# Tuning a nanobody against an HPt domain protein

The target is an HPt domain-containing protein from Pirellulaceae, and the sequence used here may be just one domain of it. The site is a mostly helical surface, bordered by a loop near the N-terminus.

Target sequence: MTTIDHQSLIYSDFGDDEDLAELVEMFVDEIPDRVQTMLDAADSSDWEQLGRIAHQMKGAAGSYGFSEVTNVAAVLEHACRQNASAETIQRALQDLVTMCLKMRAGTPG

Starting nanobody (VHH): QVQLVESGGGLVQAGGSLRLSCAASGFTVSIYAMGWYRQAPGKQRELVAAISYDGTTNYGDSVKGRFTISRGNAKNTVYLQMNSLSVEDTAVYYCARGRTPLLDSMGPGSKLYWGQGTQVTVSS

Folding the sequences together gives this model.
Amino acid sequence: MTTIDHQSLIYSDFGDDEDLAELVEMFVDEIPDRVQTMLDAADSSDWEQLGRIAHQMKGAAGSYGFSEVTNVAAVLEHACRQNASAETIQRALQDLVTMCLKMRAGTPG
Amino acid sequence: QVQLVESGGGLVQAGGSLRLSCAASGFTVSIYAMGWYRQAPGKQRELVAAISYDGTTNYGDSVKGRFTISRGNAKNTVYLQMNSLSVEDTAVYYCARGRTPLLDSMGPGSKLYWGQGTQVTVSS
């Protein structure tokens, strides 16, 4: 049995902002590419690059009103910077990717 | 290290069923597109079933309605339930992982991570 939990979707604080809604939509449209880049870095065990990507995601998510994503991105960034075990980094990566895949533009329906 | 280990293959009579398992390590199955390919003797490897991160599935036309792909996230394992088997299903079955969470990463021509394969032989 496979189901999608649509109640856990993540929307921007700025989704109905007249000036920012289009920028939020553009940012959300980029998320699949950013996830691919993170997963590629992890497959290469390139923790320095993964930490840089996590740092960039932290900043961008905060700028576009996704504060929940910012917190999770910070955990991954910290794990990479501290040379945590591959297992610890992989758990933080899973948490961030899971959050990213829940991100939506607009406002809750 | 990305590793995929298939099990559950074997010999089965036509009309029978088998359940294949693919144990994954080095990554978490829940955030990737996963799937099964097969290769019959003398034929090209073909997509049998794929599942995206959100549970959306895609099946090859010849297996639709007979095969079901699923994921056991707690066990980091992907399954293929194969029912109503026929001789035409005889092949080596390979577990595959895409580069991304999305079904389009599972298609022909995509870079995939592969298991070693498990033989399924359907006798008449």

All structures and outcomes here are computed, so every statement about binding is a prediction rather than a measurement. Numbering runs sequentially along each chain and follows no antibody scheme.

In the starting model, the binder's CDR1 lies against target Leu39, Gln94 and Val97, and CDR2 meets target Ile4 and Leu101. CDR3 sets Pro101 against target Val35, Leu39 and Leu101, and pairs Arg97 and Arg99 with target Asp43 and Asp40, respectively. Each trial swaps binder residues in the parent, the best design so far.

## 1. Ile31 to Tyr, Tyr32 to Val

The form with Ile31 to Tyr and Tyr32 to Val is predicted to perform far worse than the parent. Ile31 normally rests on target Gln94 and Val97, and Tyr32 on target Leu39. The variant cannot be placed reliably, so I can't say which swap does the damage.

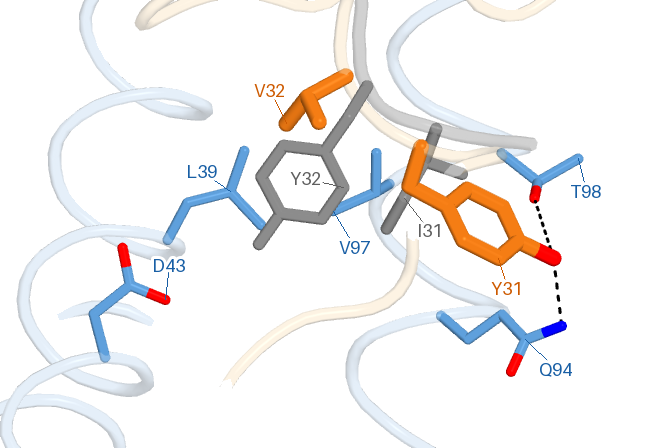
Ile31 to Tyr and Tyr32 to Val, old side chains gray and new ones orange, with target Leu39, Gln94 and Val97 in blue. Here and below, any dashes link polar atoms that lie close in one sampled model; the text goes by what most predictions agree on, which may be fewer bonds.

## 2. Arg99 to Tyr, Thr100 to Ser

As I read it, Arg99 to Tyr with Thr100 to Ser is a predicted gain for binding. Position 99 trades its salt bridge with target Asp40 for a backbone hydrogen bond to target Gln36, while position 100 still only grazes target Gln36 and Leu39. Neither swap can take sole credit, and both enter the new parent.

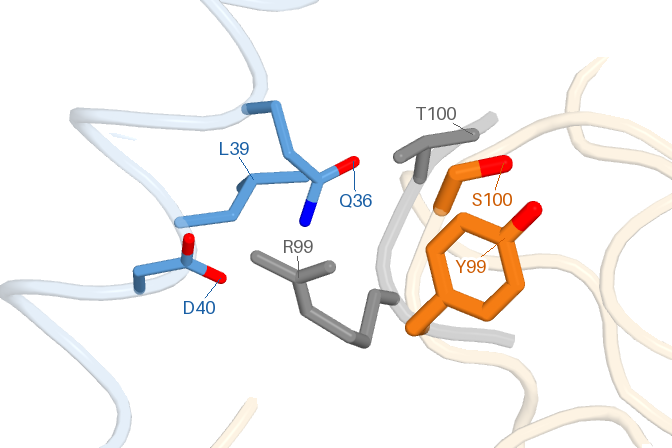
Arg99 to Tyr and Thr100 to Ser beside target Gln36, Leu39 and Asp40.

## 3. Ser100 to Asp, Tyr113 to Lys

After Ser100 to Asp and Tyr113 to Lys, the binder is expected to show a large loss in affinity. No dependable pose emerges. Removing the tyrosine that hydrogen-bonds to target Asp43 could be costly, as could putting a carboxylate near target Leu39.

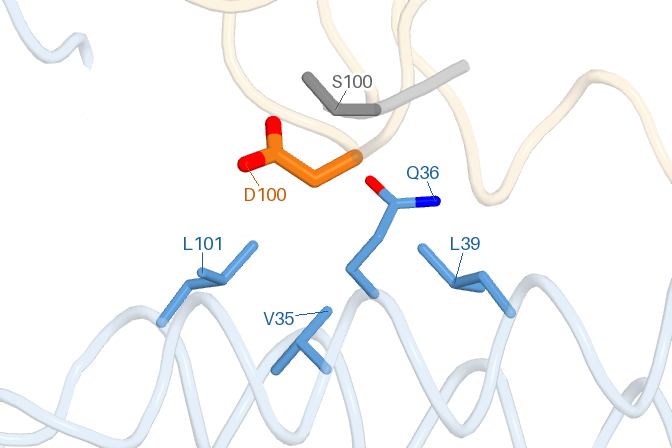
Ser100 to Asp with target Val35, Gln36, Leu39 and Leu101.

## 4. Ile31 to Val, Asp54 to Val

Here Ile31 to Val with Asp54 to Val sharply lowers predicted binding. In the parent, Ile31 sits on target Gln94 and Val97, whereas Asp54 just brushes target Thr2 and Ile4. Shortening Ile31 might loosen that fit, but the pose is uncertain and either swap could be responsible.

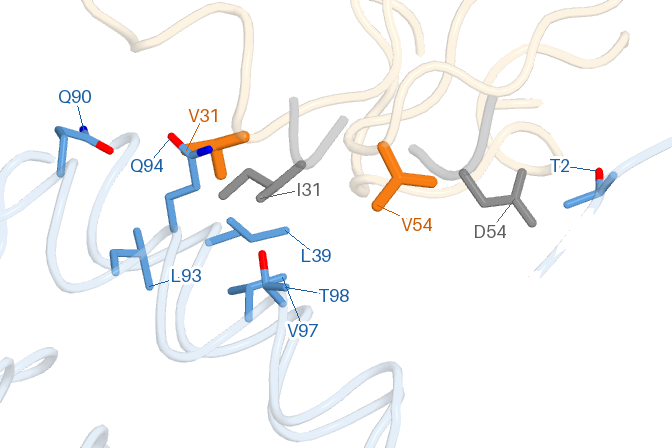
Ile31 to Val and Asp54 to Val with target Thr2, Gln94 and Val97.

## 5. Ile31 to Ala, Tyr32 to Lys

With Ile31 to Ala and Tyr32 to Lys, computed binding is greatly diminished. The model finds no convincing placement. Alanine probably covers too little of target Val97, and lysine is an unlikely substitute for a ring against target Leu39.

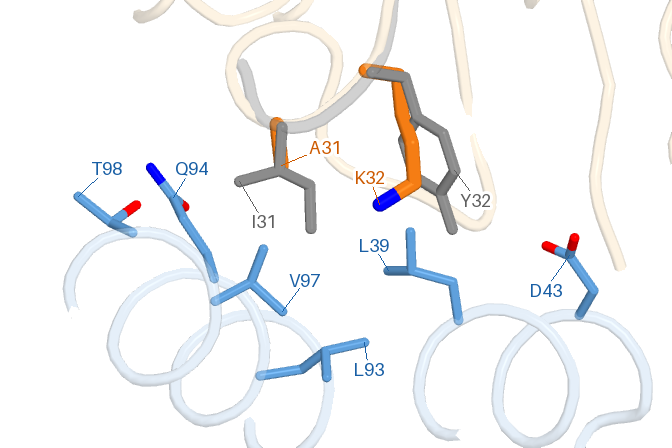
Ile31 to Ala and Tyr32 to Lys, laid onto the parent's pose, with target Leu39, Gln94 and Val97.

## 6. Ile31 to His, Thr56 to Ser

The form carrying Ile31 to His and Thr56 to Ser is predicted to fare far worse than the parent. Its pose is unresolved. Thr56 only skims target Thr2, so I suspect the polar histidine, which replaces an aliphatic contact with target Val97.

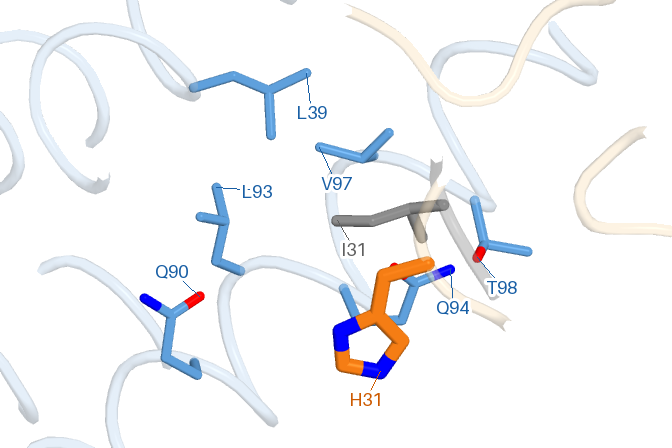
Ile31 to His with target Leu39, Leu93, Gln94 and Val97.

## 7. Tyr53 to Trp

To my eye, Tyr53 to Trp is a gain for modelled binding. Tyrosine leans on target Leu101, and tryptophan keeps that contact while reaching target Lys102. The larger ring plausibly covers more nonpolar surface, including the lysine's hydrocarbon stem. Trp53 is carried forward.

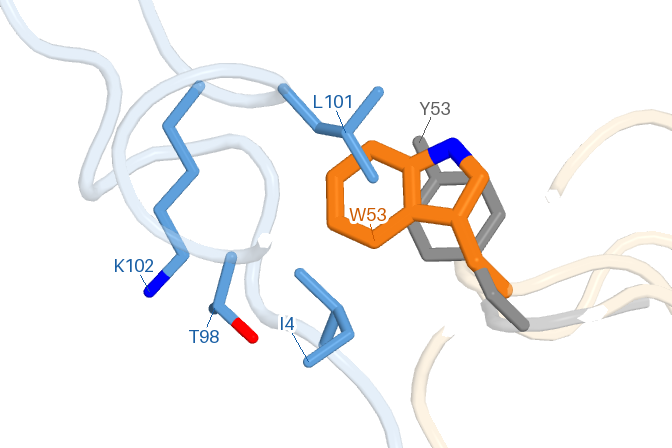
Tyr53 to Trp with target Ile4, Thr98, Leu101 and Lys102.

## 8. Thr28 to Ser, Tyr99 to Arg

After Thr28 to Ser and Tyr99 to Arg, the binder is expected to gain affinity over the parent. Ser28 stays against target Gln94 and makes a hydrogen bond to it that the parent's threonine lacks. The restored Arg99 keeps the backbone bond to target Gln36 without recovering its salt bridge, and binder Tyr113 settles against target Asp43. The two effects can't be separated, and both swaps join the parent.

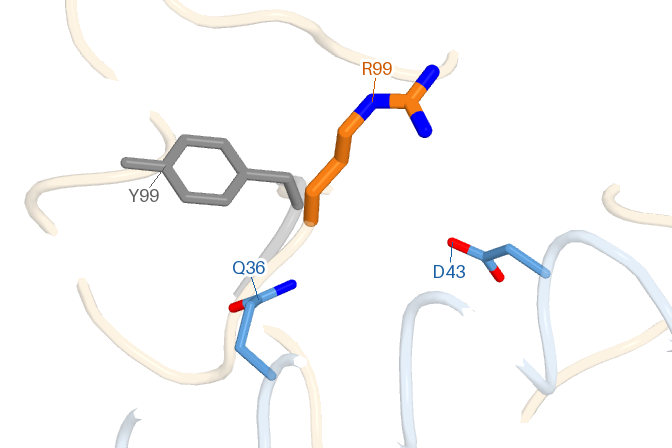
Tyr99 to Arg with target Gln36 and Asp43.

## 9. Thr56 to Ser

Here Thr56 to Ser keeps predicted binding about steady, and the parent stays as it is. Neither side chain holds a lasting contact with the target. Although the parent has changed since trial 6, this points to His31 as the likely problem there.

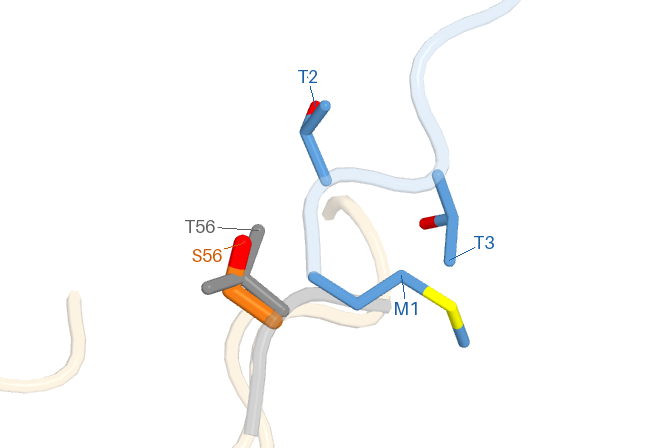
Thr56 to Ser with target Met1, Thr2 and Thr3.

## 10. Tyr32 to Thr, Asp54 to Asn

With Tyr32 to Thr and Asp54 to Asn, predicted binding is diminished. Thr32 hardly reaches target Leu39, and position 54 lets go of target Ile4. Hydrogen bonds from binder Ser28 and Arg99 to target Gln94 and Gln36 also disappear. New contacts from binder Val2 to target Asp43 and from Pro101 to target Val35 apparently don't compensate.

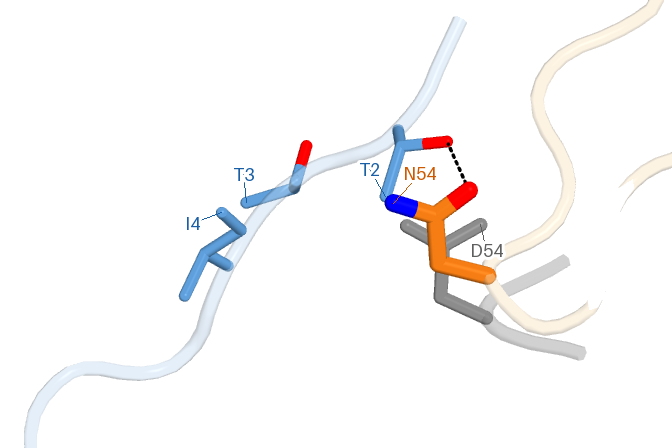
Asp54 to Asn with target Thr2, Thr3 and Ile4.

## 11. Trp53 to Phe, Arg99 to Tyr

The form with Trp53 to Phe and Arg99 to Tyr is computed to perform far worse than the parent. In this parent Trp53 spans target Ile4, Leu101 and Lys102, but phenylalanine retains only the leucine. Tyr99 keeps the backbone bond, while binder Tyr113 stops packing against target Asp43. Lost ring area fits trial 7, though both swaps may contribute.

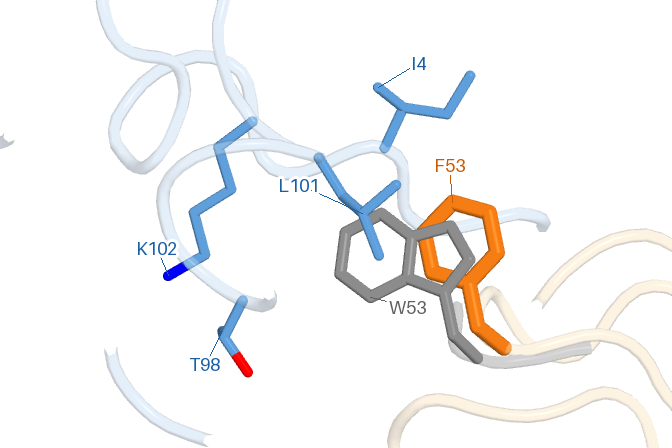
Trp53 to Phe with target Ile4, Leu101 and Lys102.

## 12. Phe27 to Gln, Arg99 to Tyr

I read Phe27 to Gln with Arg99 to Tyr as a large predicted loss. Local contacts don't explain it: position 27 remains marginal, and Tyr99 even adds packing against target Gln36. The cost may lie elsewhere, since binder Ser28 and Tyr113 lose their packing against target Gln94 and Asp43, respectively.

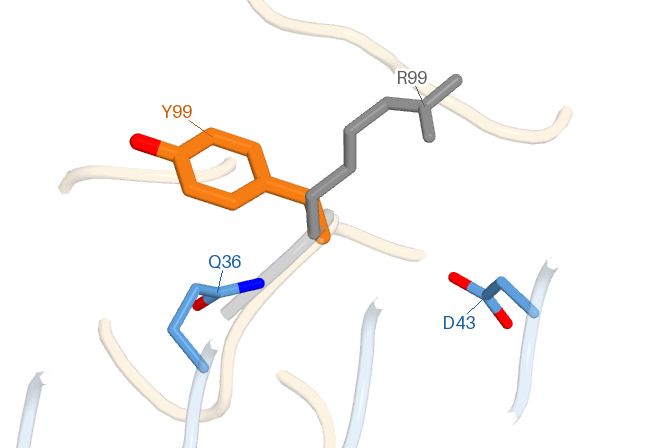
Arg99 to Tyr with target Gln36 and Asp43.

## 13. Gly26 to Pro, Ile31 to Phe

After Gly26 to Pro and Ile31 to Phe, expected affinity falls far below the parent's. Phe31 adds a contact with target Leu39, and binder Trp53 one with target Thr98. However, the backbone bond from position 26 to target Gln90 goes, as does the hold of binder Ser28 and Ser30 on target Gln94. A rigid proline or an oversized ring could each push CDR1 away from its polar partners.

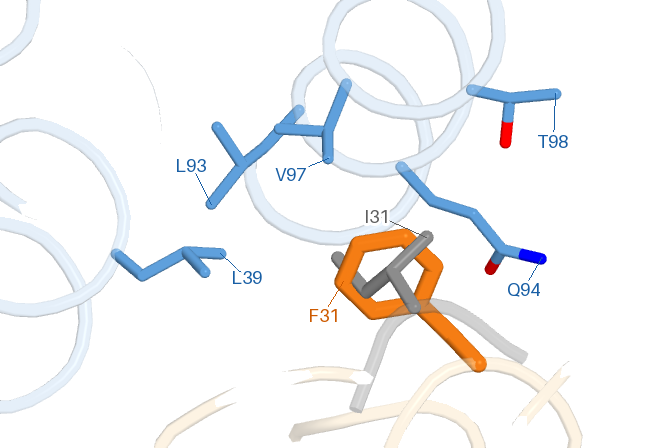
Ile31 to Phe with target Leu39, Gln94, Val97 and Thr98.

## 14. Ser100 to Met

Here Ser100 to Met greatly lowers modelled binding. Methionine presses against target Gln36, which serine only grazes, and binder Arg99 exchanges its backbone bond to that glutamine for a salt bridge with target Asp40. I infer that the extra bulk shifts the loop, and that the salt bridge is poor compensation.

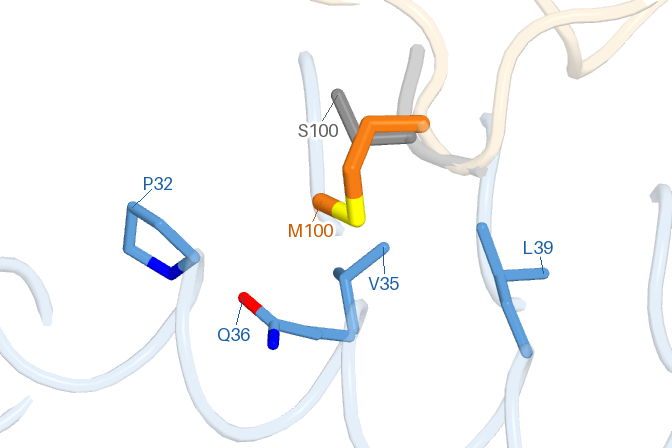
Ser100 to Met with target Pro32, Val35, Gln36 and Leu39.

## 15. Tyr32 to Ile

With Tyr32 to Ile, predicted binding is reduced. Isoleucine scarcely meets target Leu39, where the ring sits snugly, although binder Pro101 gains contact with target Val35. As with threonine in trial 10, the side chain seems to lack reach, and being hydrophobic doesn't make up for it.

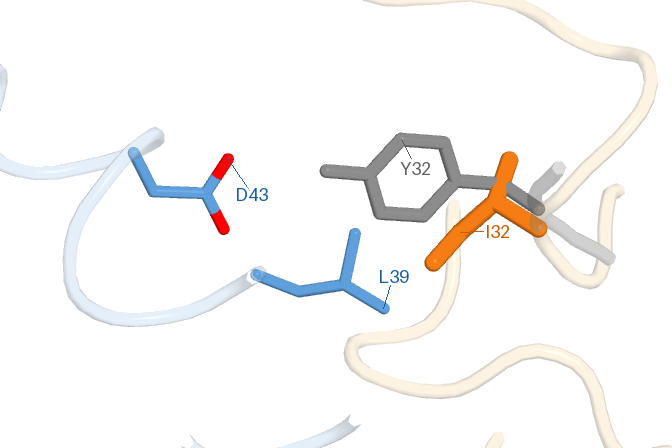
Tyr32 to Ile with target Leu39 and Asp43.

## 16. Trp53 to Lys

The Trp53 to Lys form is predicted to perform far worse than the parent. It has no trustworthy pose. A flexible, charged chain presumably can't cover target Ile4 and Leu101 as the indole does, and target Lys102 may repel it.

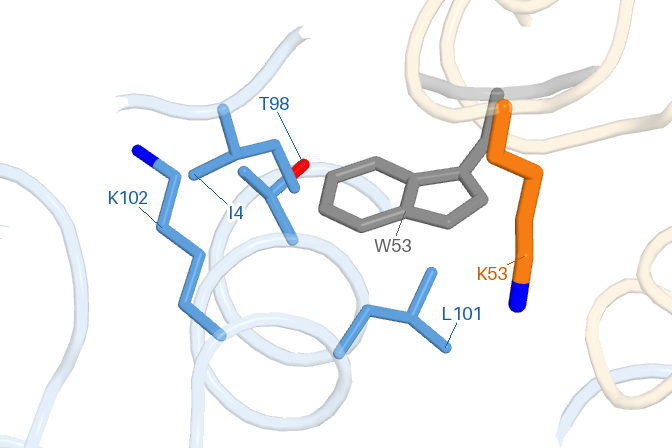
Trp53 to Lys, laid onto the parent's pose, with target Ile4, Leu101 and Lys102.

## 17. Arg97 to Lys, Pro101 to Asp

The way I see it, Arg97 to Lys with Pro101 to Asp is a heavy loss for predicted binding. The model cannot settle on a placement. Lysine may not reproduce arginine's salt bridge with target Asp43, and aspartate brings charge to where proline lies on target Leu39 and Leu101.

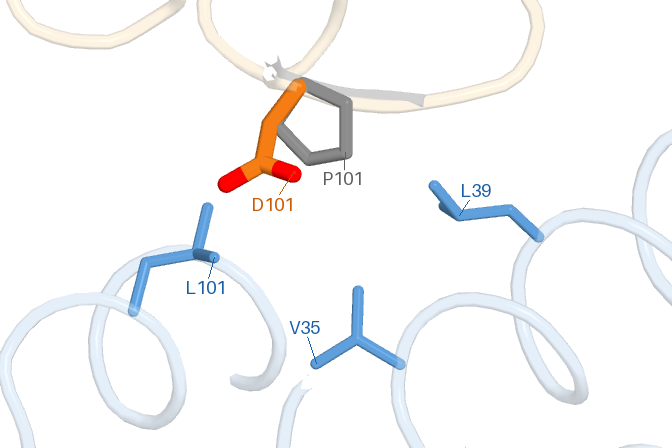
Pro101 to Asp, laid onto the parent's pose, with target Val35, Leu39 and Leu101.

## 18. Ser28 to Ile, Ser30 to Gln

After Ser28 to Ile and Ser30 to Gln, the binder is expected to lose affinity relative to the parent. Ile28 lies across target Gln90, Arg91 and Gln94, and Gln30 hydrogen-bonds to target Thr98. Neither keeps the serines' hydrogen bonds to target Gln94, which appear to be worth more.

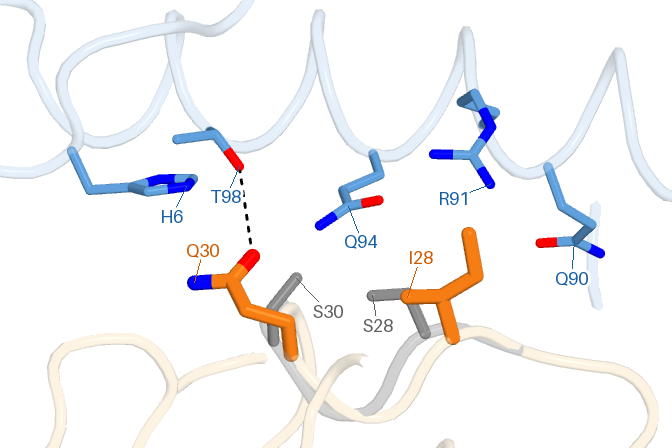
Ser28 to Ile and Ser30 to Gln with target Gln90, Arg91, Gln94 and Thr98.

## The resulting design

The best design overall is the one from trial 8, which is predicted to bind far better than the start. It carries Thr28 to Ser, Tyr53 to Trp and Thr100 to Ser, with position 99 back at arginine.

Final sequence: QVQLVESGGGLVQAGGSLRLSCAASGFSVSIYAMGWYRQAPGKQRELVAAISWDGTTNYGDSVKGRFTISRGNAKNTVYLQMNSLSVEDTAVYYCARGRSPLLDSMGPGSKLYWGQGTQVTVSS

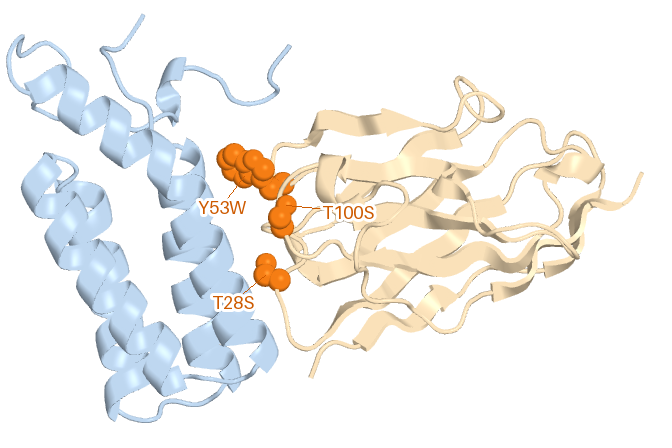
The whole final complex, target pale blue and binder pale orange, with side chains that differ from the start as orange spheres.

## What this target wants from a binder

The predictions favor well-fitted nonpolar contacts: a broad tryptophan ring at binder position 53 over target Ile4, Leu101 and Lys102, and tyrosine at 32 reaching target Leu39. Single swaps support both. They also favor keeping Ile31 on target Gln94 and Val97, and Pro101 on target Leu39 and Leu101, though that evidence comes from paired swaps.

Around these, the favored model has small hydroxyl side chains at binder 28 and 30 for target Gln94, and Arg97 and Tyr113 for target Asp43. Backbone hydrogen bonds link binder Gly26 and Arg99 to target Gln90 and Gln36, and a small residue at 100 seems to protect the latter.

The predictions argue against charge on the nonpolar patch, shorter side chains at binder 32 or 53, and bulk at 100. Added packing is best avoided wherever it costs the hydrogen bonds to target Gln36 or Gln94.